# A nanobody against SsrA-binding protein

The target was SsrA-binding protein from the Microgenomates group: MKIINRRARHDYQLFENFEAGIALTGSEVKSVRTGRGDLAPSFVRIKDGEAWLVGANIPRYEAGSKDYDPIRTRKLLLHKNELVSLGTKMAQQNLTLVPISLYTKGRLVKARVALGKGKKQYEKRDAKRKKDIERDVEQALKGR

The starting nanobody, numbered sequentially rather than by an antibody scheme: EVQLVESGGGLVQAGGSLRLSCVASGINFNLDTMAWYRQPPGNERDWVATILGERTFYADSVKGRFTVSRDNAKNTLYLQMNSLEPEDTATYYCWDKTNMIWGQGTLVTVSS

In silico complex, binder last:
């Protein structure tokens, strides 16, 4: 099964894409396998030398006794050199990383992510993201 | 500099109500995904509520008793807490999920 971000092509001009791992709980993996989730409000942020999927809604598969945030921030698994390269492109070209899909690949869940440029983004928000990305790239370089 | 500052905590009797506020400075969070978390004494931080646009999400432990909202004109996030119980005693934190920034926390103590 595959969860597709149905808003990606409407909201963004999309460029290069790539596959990343994603750190999920067992319940979240089951939700993705059954096609349950919403990527439309989400984006990828590079912070503290890591890539994070922010704002994705993955409901838990079954009710449990412990509280669960379906919009929790989730770690993406990328090589350090990929993080640095993407962060540089994002800052220099005022691009964002757009989650395209979540899908199963064997026992694992993978994310497809693309570089994108918003068709309706606000100028102030783009400038803020550029500053944040530059800071996060600097952090990743220090962690090499 | 970006800051989130919580207020409105305090001591309250079981069955009572409090309203927590989280005021942002240095950013405008009206388009951000915002959340409340709480850390009971000696425990890890637990999710309470999330607001994404106009959609709200609640932990089962607080559903029906707590309401998250925001006033974008005041750059303020709220948590209305009703029917408080001793188990709600915790330090409550505001979390900007979009910018990944925590507030300082405000202590809520619910006495029996």
């Amino acid at each position: 099964m595959k969860i597709i971000n149905r808003r990606a092509r409407h909201d963004y001009q999309l460029f290069e894409n790539f596959e990343a791992g994603i750190a999920l709980t067992g319940s979240e993996v089951k939700s993705v396998r059954t096609g349950r989730g919403d990527l439309a409000p989400s984006f990828v942020r590079i912070k503290d030398g890591e890539a994070w999927l922010v704002g994705a809604n993955i409901p838990r598969y079954e009710a449990g006794s412990k509280d669960y945030d379906p919009i929790r921030t989730r770690k993406l698994l990328l090589h350090k050199n990929e993080l640095v390269s993407l962060g540089t492109k994002m800052a220099q070209q005022n691009l964002t990383l757009v989650p395209i899909s979540l899908y199963t690949k064997g026992r694992l869940v993978k994310a497809r992510v693309a570089l994108g440029k918003g068709k309706k983004q606000y100028e102030k928000r783009d400038a803020k993201r550029k500053k944040d990305i530059e800071r996060d790239v600097e952090q990743a370089l220090k962690g090499r | 500099e970006v800051q989130l500052v919580e207020s409105g905590g305090g001591l309250v009797q079981a069955g009572g109500s409090l309203r927590l506020s989280c005021v942002a400075s240095g950013i405008n969070f009206n388009l951000d995904t915002m959340a409340w978390y709480r850390q009971p004494p000696g425990n890890e931080r637990d999710w309470v509520a999330t607001i994404l646009g106009e959609r709200t999400f609640y932990a089962d432990s607080v559903k029906g008793r707590f309401t998250v909202s925001r006033d974008n004109a005041k750059n303020t996030l709220y948590l209305q807490m009703n029917s408080l119980e001793p188990e709600d005693t915790a330090t409550y934190y505001c979390w900007d999920k979009t910018n990944m920034i925590w507030g300082q926390g405000t202590l809520v103590t619910v006495s029996s």

All structures and binding effects described here were computed, not measured.

## 1. Binder positions 31 and 52

With p.Leu31Lys + p.Leu52Val, predicted binding deteriorated sharply relative to the parent, the best design so far. Leu31 in CDR1 had rested against target Arg125, and Leu52 in CDR2 against target Pro41 and Ile71. The variant had no reliable pose; charge repulsion from lysine or the shorter reach of valine could have been responsible.

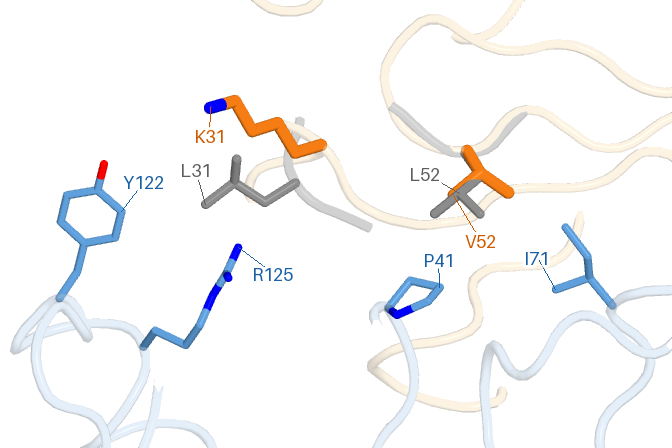
Swaps p.Leu31Lys + p.Leu52Val overlaid on the parent's pose near target Pro41, Ile71 and Arg125, with old side chains gray, new ones orange and target residues blue. Dashes in these pictures mark polar contacts in a single prediction; some don't hold up in repeat predictions, and the text doesn't count them.

## 2. Binder positions 97 and 98

The pair p.Lys97Trp + p.Thr98Leu appeared to impair modelled binding severely. In CDR3, Lys97 had formed a salt bridge with target Asp69 and a hydrogen bond to the target's Ile71 backbone, while Thr98 lay against target Phe43. Both swaps traded polarity for hydrophobic bulk, and no dependable pose emerged to separate their effects.

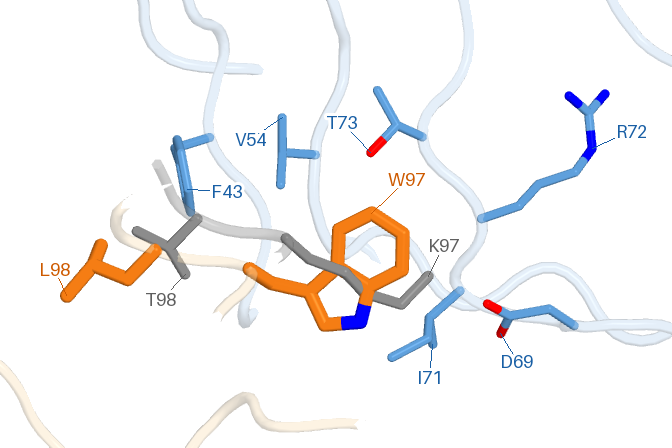
Swaps p.Lys97Trp + p.Thr98Leu with target Phe43, Asp69 and Ile71.

## 3. Binder position 99

When it came to p.Asn99Trp, predicted binding got worse. Asn99 in CDR3 had made a backbone hydrogen bond with target Lys47. The variant's placement was uncertain, but the large indole may have disturbed that close approach.

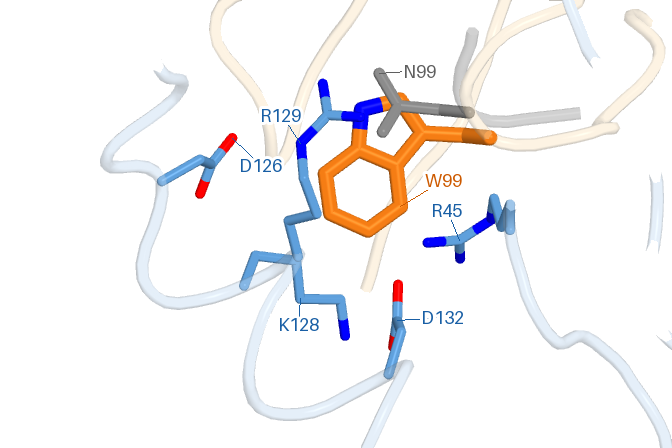
Swap p.Asn99Trp with target Arg45, Lys128 and Arg129.

## 4. Binder positions 57 and 59

For p.Phe57Leu + p.Ala59Pro, computed binding fell far below the parent's, leaving no convincing pose. These CDR2 residues had touched one target loop, Phe57 at Ile71 and Ala59 at Asp67. Leucine offered less flat surface and proline constrained the backbone; either might have spoiled the fit.

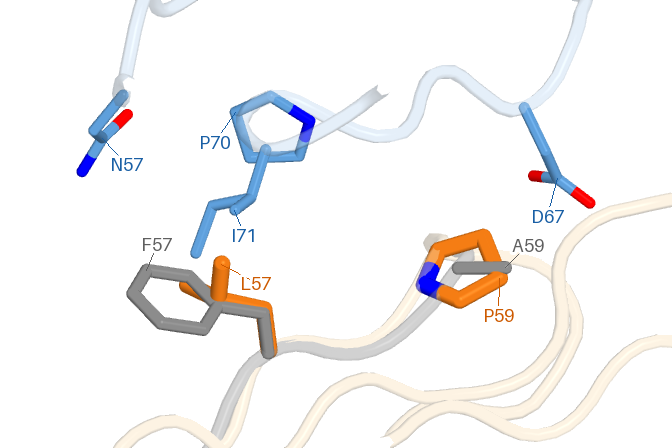
Swaps p.Phe57Leu + p.Ala59Pro overlaid on the parent's pose beside target Asp67, Pro70 and Ile71.

## 5. Binder positions 97 and 99

The combination p.Lys97Thr + p.Asn99Tyr appeared to weaken predicted binding. Threonine lacked the charge and length with which Lys97 had reached target Asp69, and tyrosine put another ring at the backbone contact with target Lys47. Without a trustworthy pose, both remained suspects.

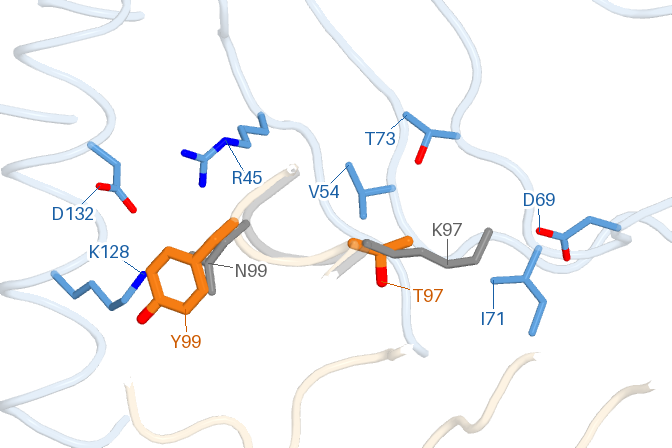
Swaps p.Lys97Thr + p.Asn99Tyr overlaid on the parent's pose near target Arg45, Asp69 and Ile71.

## 6. Binder positions 31 and 50

As for p.Leu31Phe + p.Thr50Pro, modelled binding got much worse, and the complex was poorly defined. Leu31 had met target Arg125, and Thr50 in CDR2 had adjoined target Ile71. Proline, lacking an amide hydrogen, may have distorted the binder's strand, though the bulkier Phe31 could also have contributed.

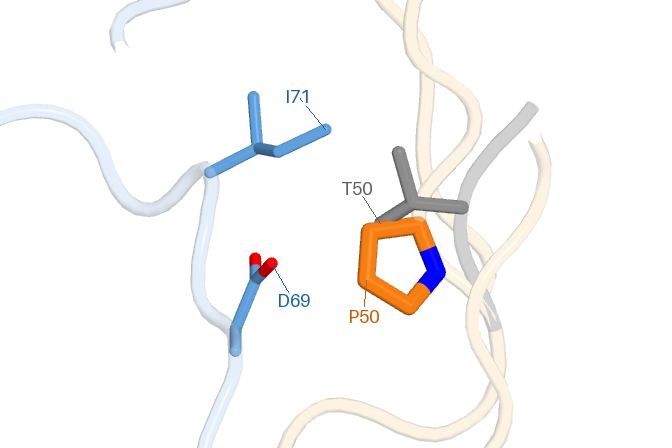
Swap p.Thr50Pro overlaid on the parent's pose beside target Asp69 and Ile71.

## 7. Binder position 57

With p.Phe57Arg, predicted binding deteriorated greatly. A flexible, charged side chain replaced the ring that had covered target Ile71. No firm pose resulted, suggesting that arginine was a poor partner for this nonpolar surface.

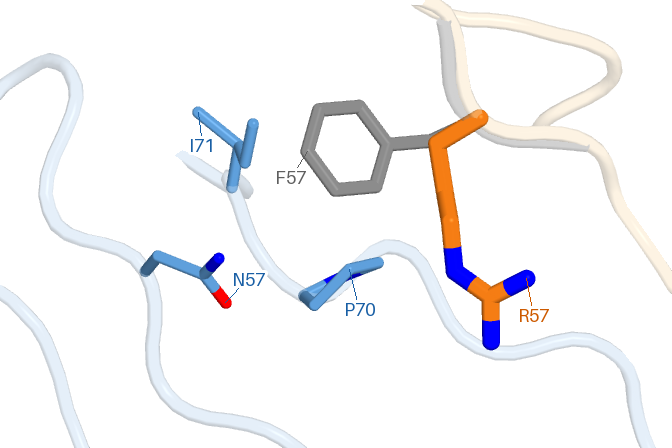
Swap p.Phe57Arg overlaid on the parent's pose near target Asn57, Pro70 and Ile71.

## 8. Binder positions 31 and 97

The swaps p.Leu31Phe + p.Lys97Arg appeared to impair computed binding heavily. Arginine preserved the charge that had paired with target Asp69, while phenylalanine enlarged the residue beside target Arg125. The binder could not be placed reliably, and the old contacts did not explain why.

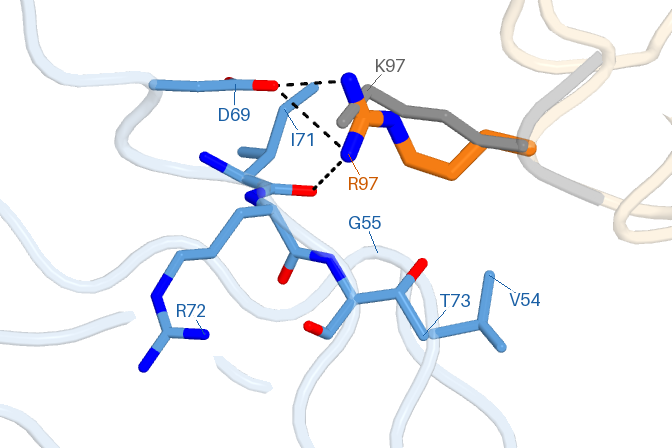
Swap p.Lys97Arg with target Val54, Asp69 and Ile71.

## 9. Binder positions 97 and 99

When it came to p.Lys97Arg + p.Asn99Gln, predicted binding got better, and this variant became the parent. Arg97 kept the salt bridge to target Asp69 and the hydrogen bond to the Ile71 backbone, and added packing against target Val54 and Ile71. Gln99 retained the backbone bond with target Lys47. The added packing plausibly helped, although neither swap was isolated. Arginine's acceptance here cast suspicion on Phe31 in variant 8.

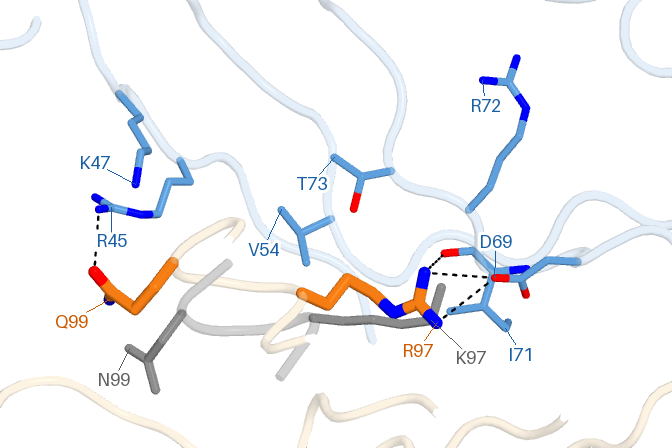
Swaps p.Lys97Arg + p.Asn99Gln with target Lys47, Val54, Asp69 and Ile71.

## 10. Binder positions 57 and 99

For p.Phe57Tyr + p.Gln99Trp, modelled binding dropped steeply from the new parent's, with no credible pose. Tyrosine added a hydroxyl to a ring that had lain on target Pro70 and Ile71. Tryptophan, already unfavorable alone at position 99, again occupied the contact with target Lys47, so tyrosine's share was unclear.

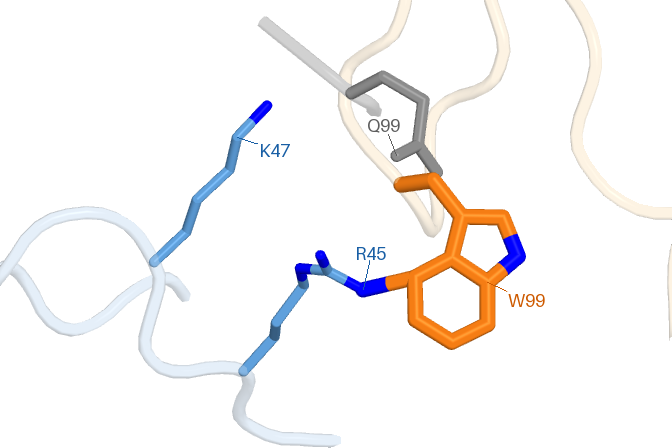
Swap p.Gln99Trp with target Arg45 and Lys47.

## 11. Binder position 100

The swap p.Met100Phe appeared to reduce predicted binding drastically. Met100 in CDR3 had nestled against target Lys47 and Trp52. The variant's pose was unresolved, but a rigid ring may have been unable to follow a surface that flexible methionine fitted.

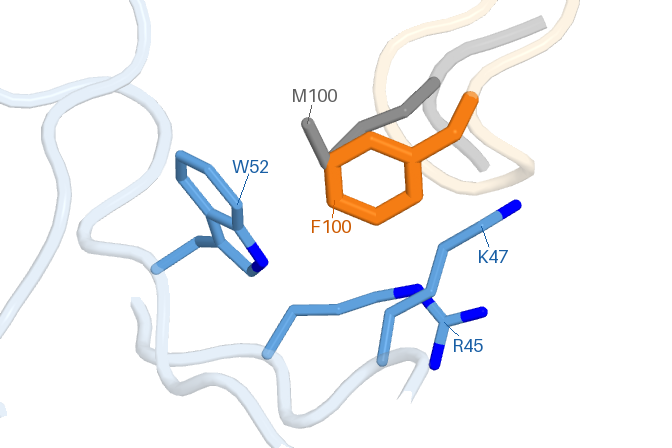
Swap p.Met100Phe overlaid on the parent's pose beside target Arg45, Lys47 and Trp52.

## 12. Binder positions 57 and 98

As for p.Phe57Met + p.Thr98Glu, computed binding got far worse, and no clear pose survived. Methionine removed the ring from target Pro70 and Ile71. Thr98 had touched target Phe43 and made a backbone hydrogen bond with target Arg45. Glutamate might have paired with that arginine, but it also brought charge beside a nonpolar ring.

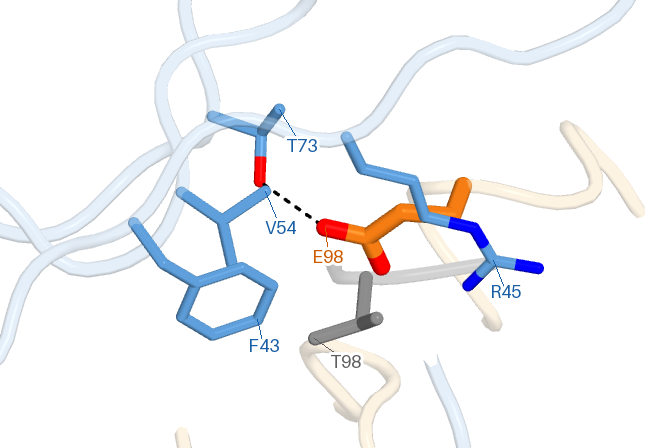
Swap p.Thr98Glu with target Phe43, Arg45 and Val54.

## 13. Binder positions 55 and 98

With p.Arg55Phe + p.Thr98His, predicted binding deteriorated markedly, leaving the placement in doubt. Arg55 in CDR2 had only grazed target Asp38 and Asn57, whereas Thr98 had engaged target Phe43 and Arg45. Histidine may have crowded that strand, or the lost charge near target Asp38 may have mattered.

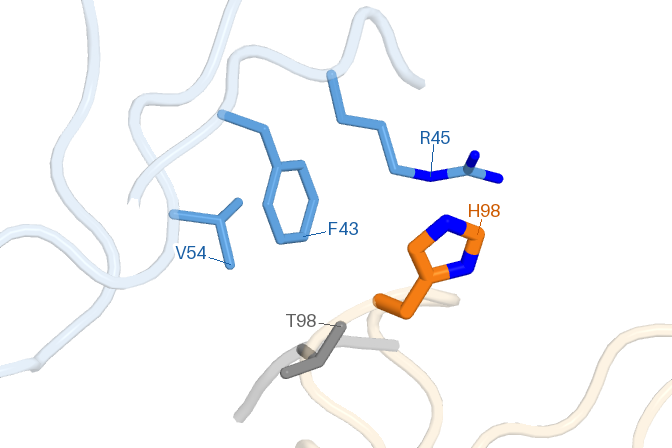
Swap p.Thr98His with target Phe43, Arg45 and Val54.

## 14. Binder positions 52 and 97

The pair p.Leu52Ile + p.Arg97Thr appeared to damage modelled binding badly, and gave no secure pose. Isoleucine shifted the branch point of the side chain facing target Pro41 and Ile71. Threonine was probably too short to replace arginine's contacts with target Val54, Asp69 and Ile71.

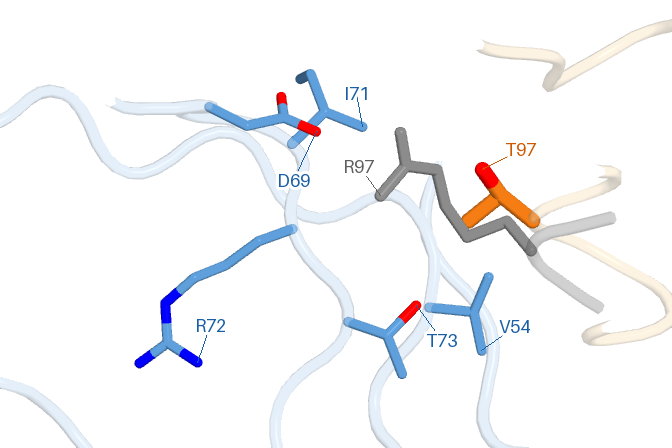
Swap p.Arg97Thr with target Val54, Asp69 and Ile71.

## 15. Binder positions 33 and 97

When it came to p.Thr33Leu + p.Arg97Tyr, predicted binding got much better, and both swaps were carried forward. Thr33 in CDR1 had made no lasting contact, but Leu33 reached target Phe43, a natural hydrophobic partner. Tyr97 hydrogen-bonded to target Asp69 and lay against Ile71, giving up the salt bridge, the backbone bond and the Val54 contact. Positive charge was thus dispensable in this setting, though credit could not be divided between the swaps.

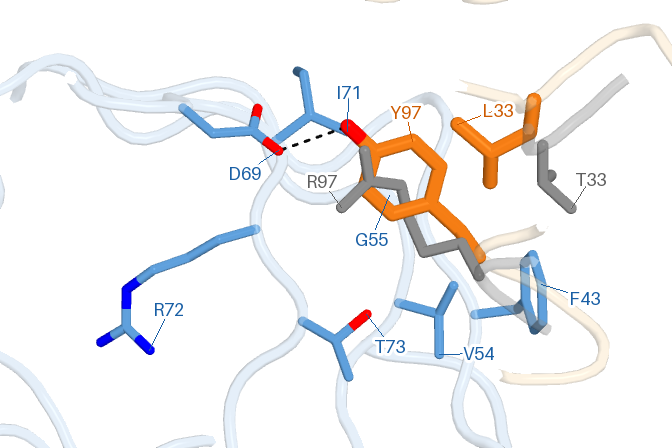
Swaps p.Thr33Leu + p.Arg97Tyr with target Phe43, Asp69 and Ile71.

## 16. Binder position 33

For p.Leu33Gly, computed binding fell far short of the parent's, and the pose became unreliable. Glycine removed the side chain that had met target Phe43. This supported a role for that packing, although a looser backbone could also have hurt.

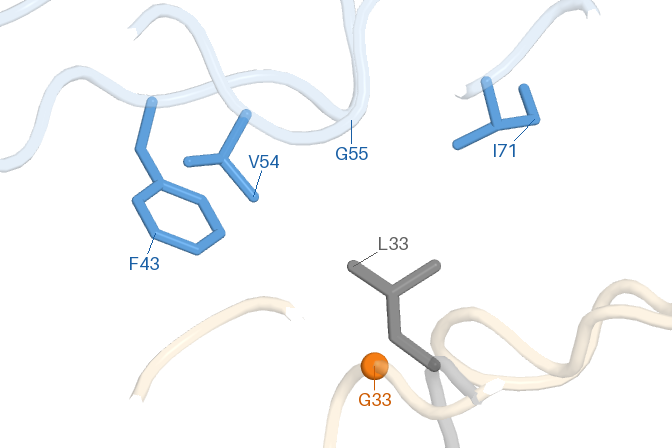
Swap p.Leu33Gly with target Phe43, Val54 and Gly55.

## 17. Binder position 99

The swap p.Gln99Asn appeared to improve predicted binding and was kept, restoring the starting residue. Both amides made the backbone hydrogen bond with target Lys47, so the contacts did not explain the gain. The result hinted that Arg97 had driven the advance in variant 9, though in a different background.

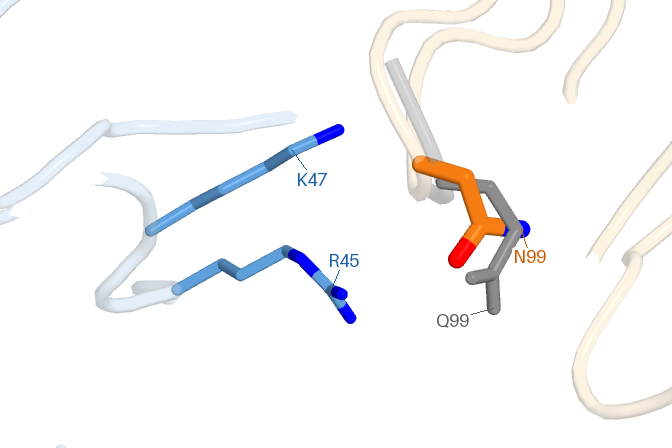
Swap p.Gln99Asn with target Arg45 and Lys47.

## What the target wanted from a binder

Variant 17 was the best overall, with a confidently modelled interface and far better predicted binding than the start, from which it differed only by p.Thr33Leu + p.Lys97Tyr.

Its sequence was: EVQLVESGGGLVQAGGSLRLSCVASGINFNLDLMAWYRQPPGNERDWVATILGERTFYADSVKGRFTVSRDNAKNTLYLQMNSLEPEDTATYYCWDYTNMIWGQGTLVTVSS

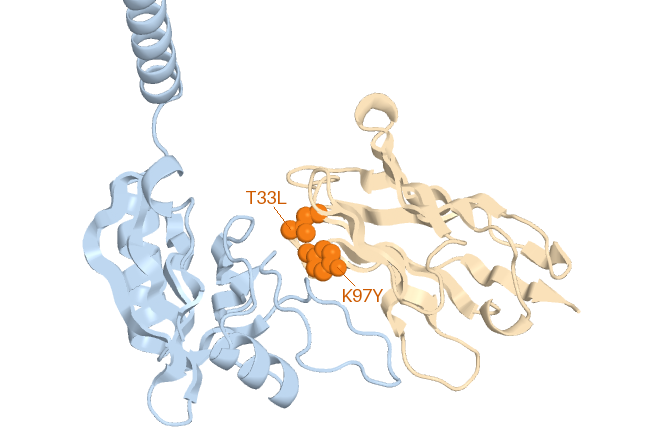
The final complex, with the target pale blue, the binder pale orange and side chains differing from the start as orange spheres.

The predictions favored covering two target surfaces. On the loop from Asp67 to Ile71, binder Tyr97 combined a hydrogen bond to Asp69 with packing on Ile71; a long side chain able to do both seemed best suited there. Binder Thr50 and Phe57 also covered target Ile71, and Ala59 met target Asp67. The binder's framework contributed through Trp47, spanning target Tyr68 to Pro70, and through hydrogen bonds from Tyr37 to target Asp69 and Ser61 to target Asp67.

On the target's strands, the models favored aliphatic Leu33 and compact Thr98 against target Phe43, and flexible Met100 against target Lys47 and Trp52. Binder Thr98 and the small amide Asn99 made backbone hydrogen bonds with target Arg45 and Lys47, respectively. Nearby, binder Leu52 rested on target Pro41, and binder Arg55 formed a salt bridge with target Asp38.

The clearest things to avoid, by these predictions, were glycine at binder position 33, arginine at 57, tryptophan at 99 and phenylalanine at 100. Proline at 50 or 59, threonine or tryptophan at 97, and replacements at 31, 52, 55 or 98 were disfavored only in pairs, and so warranted more tentative caution.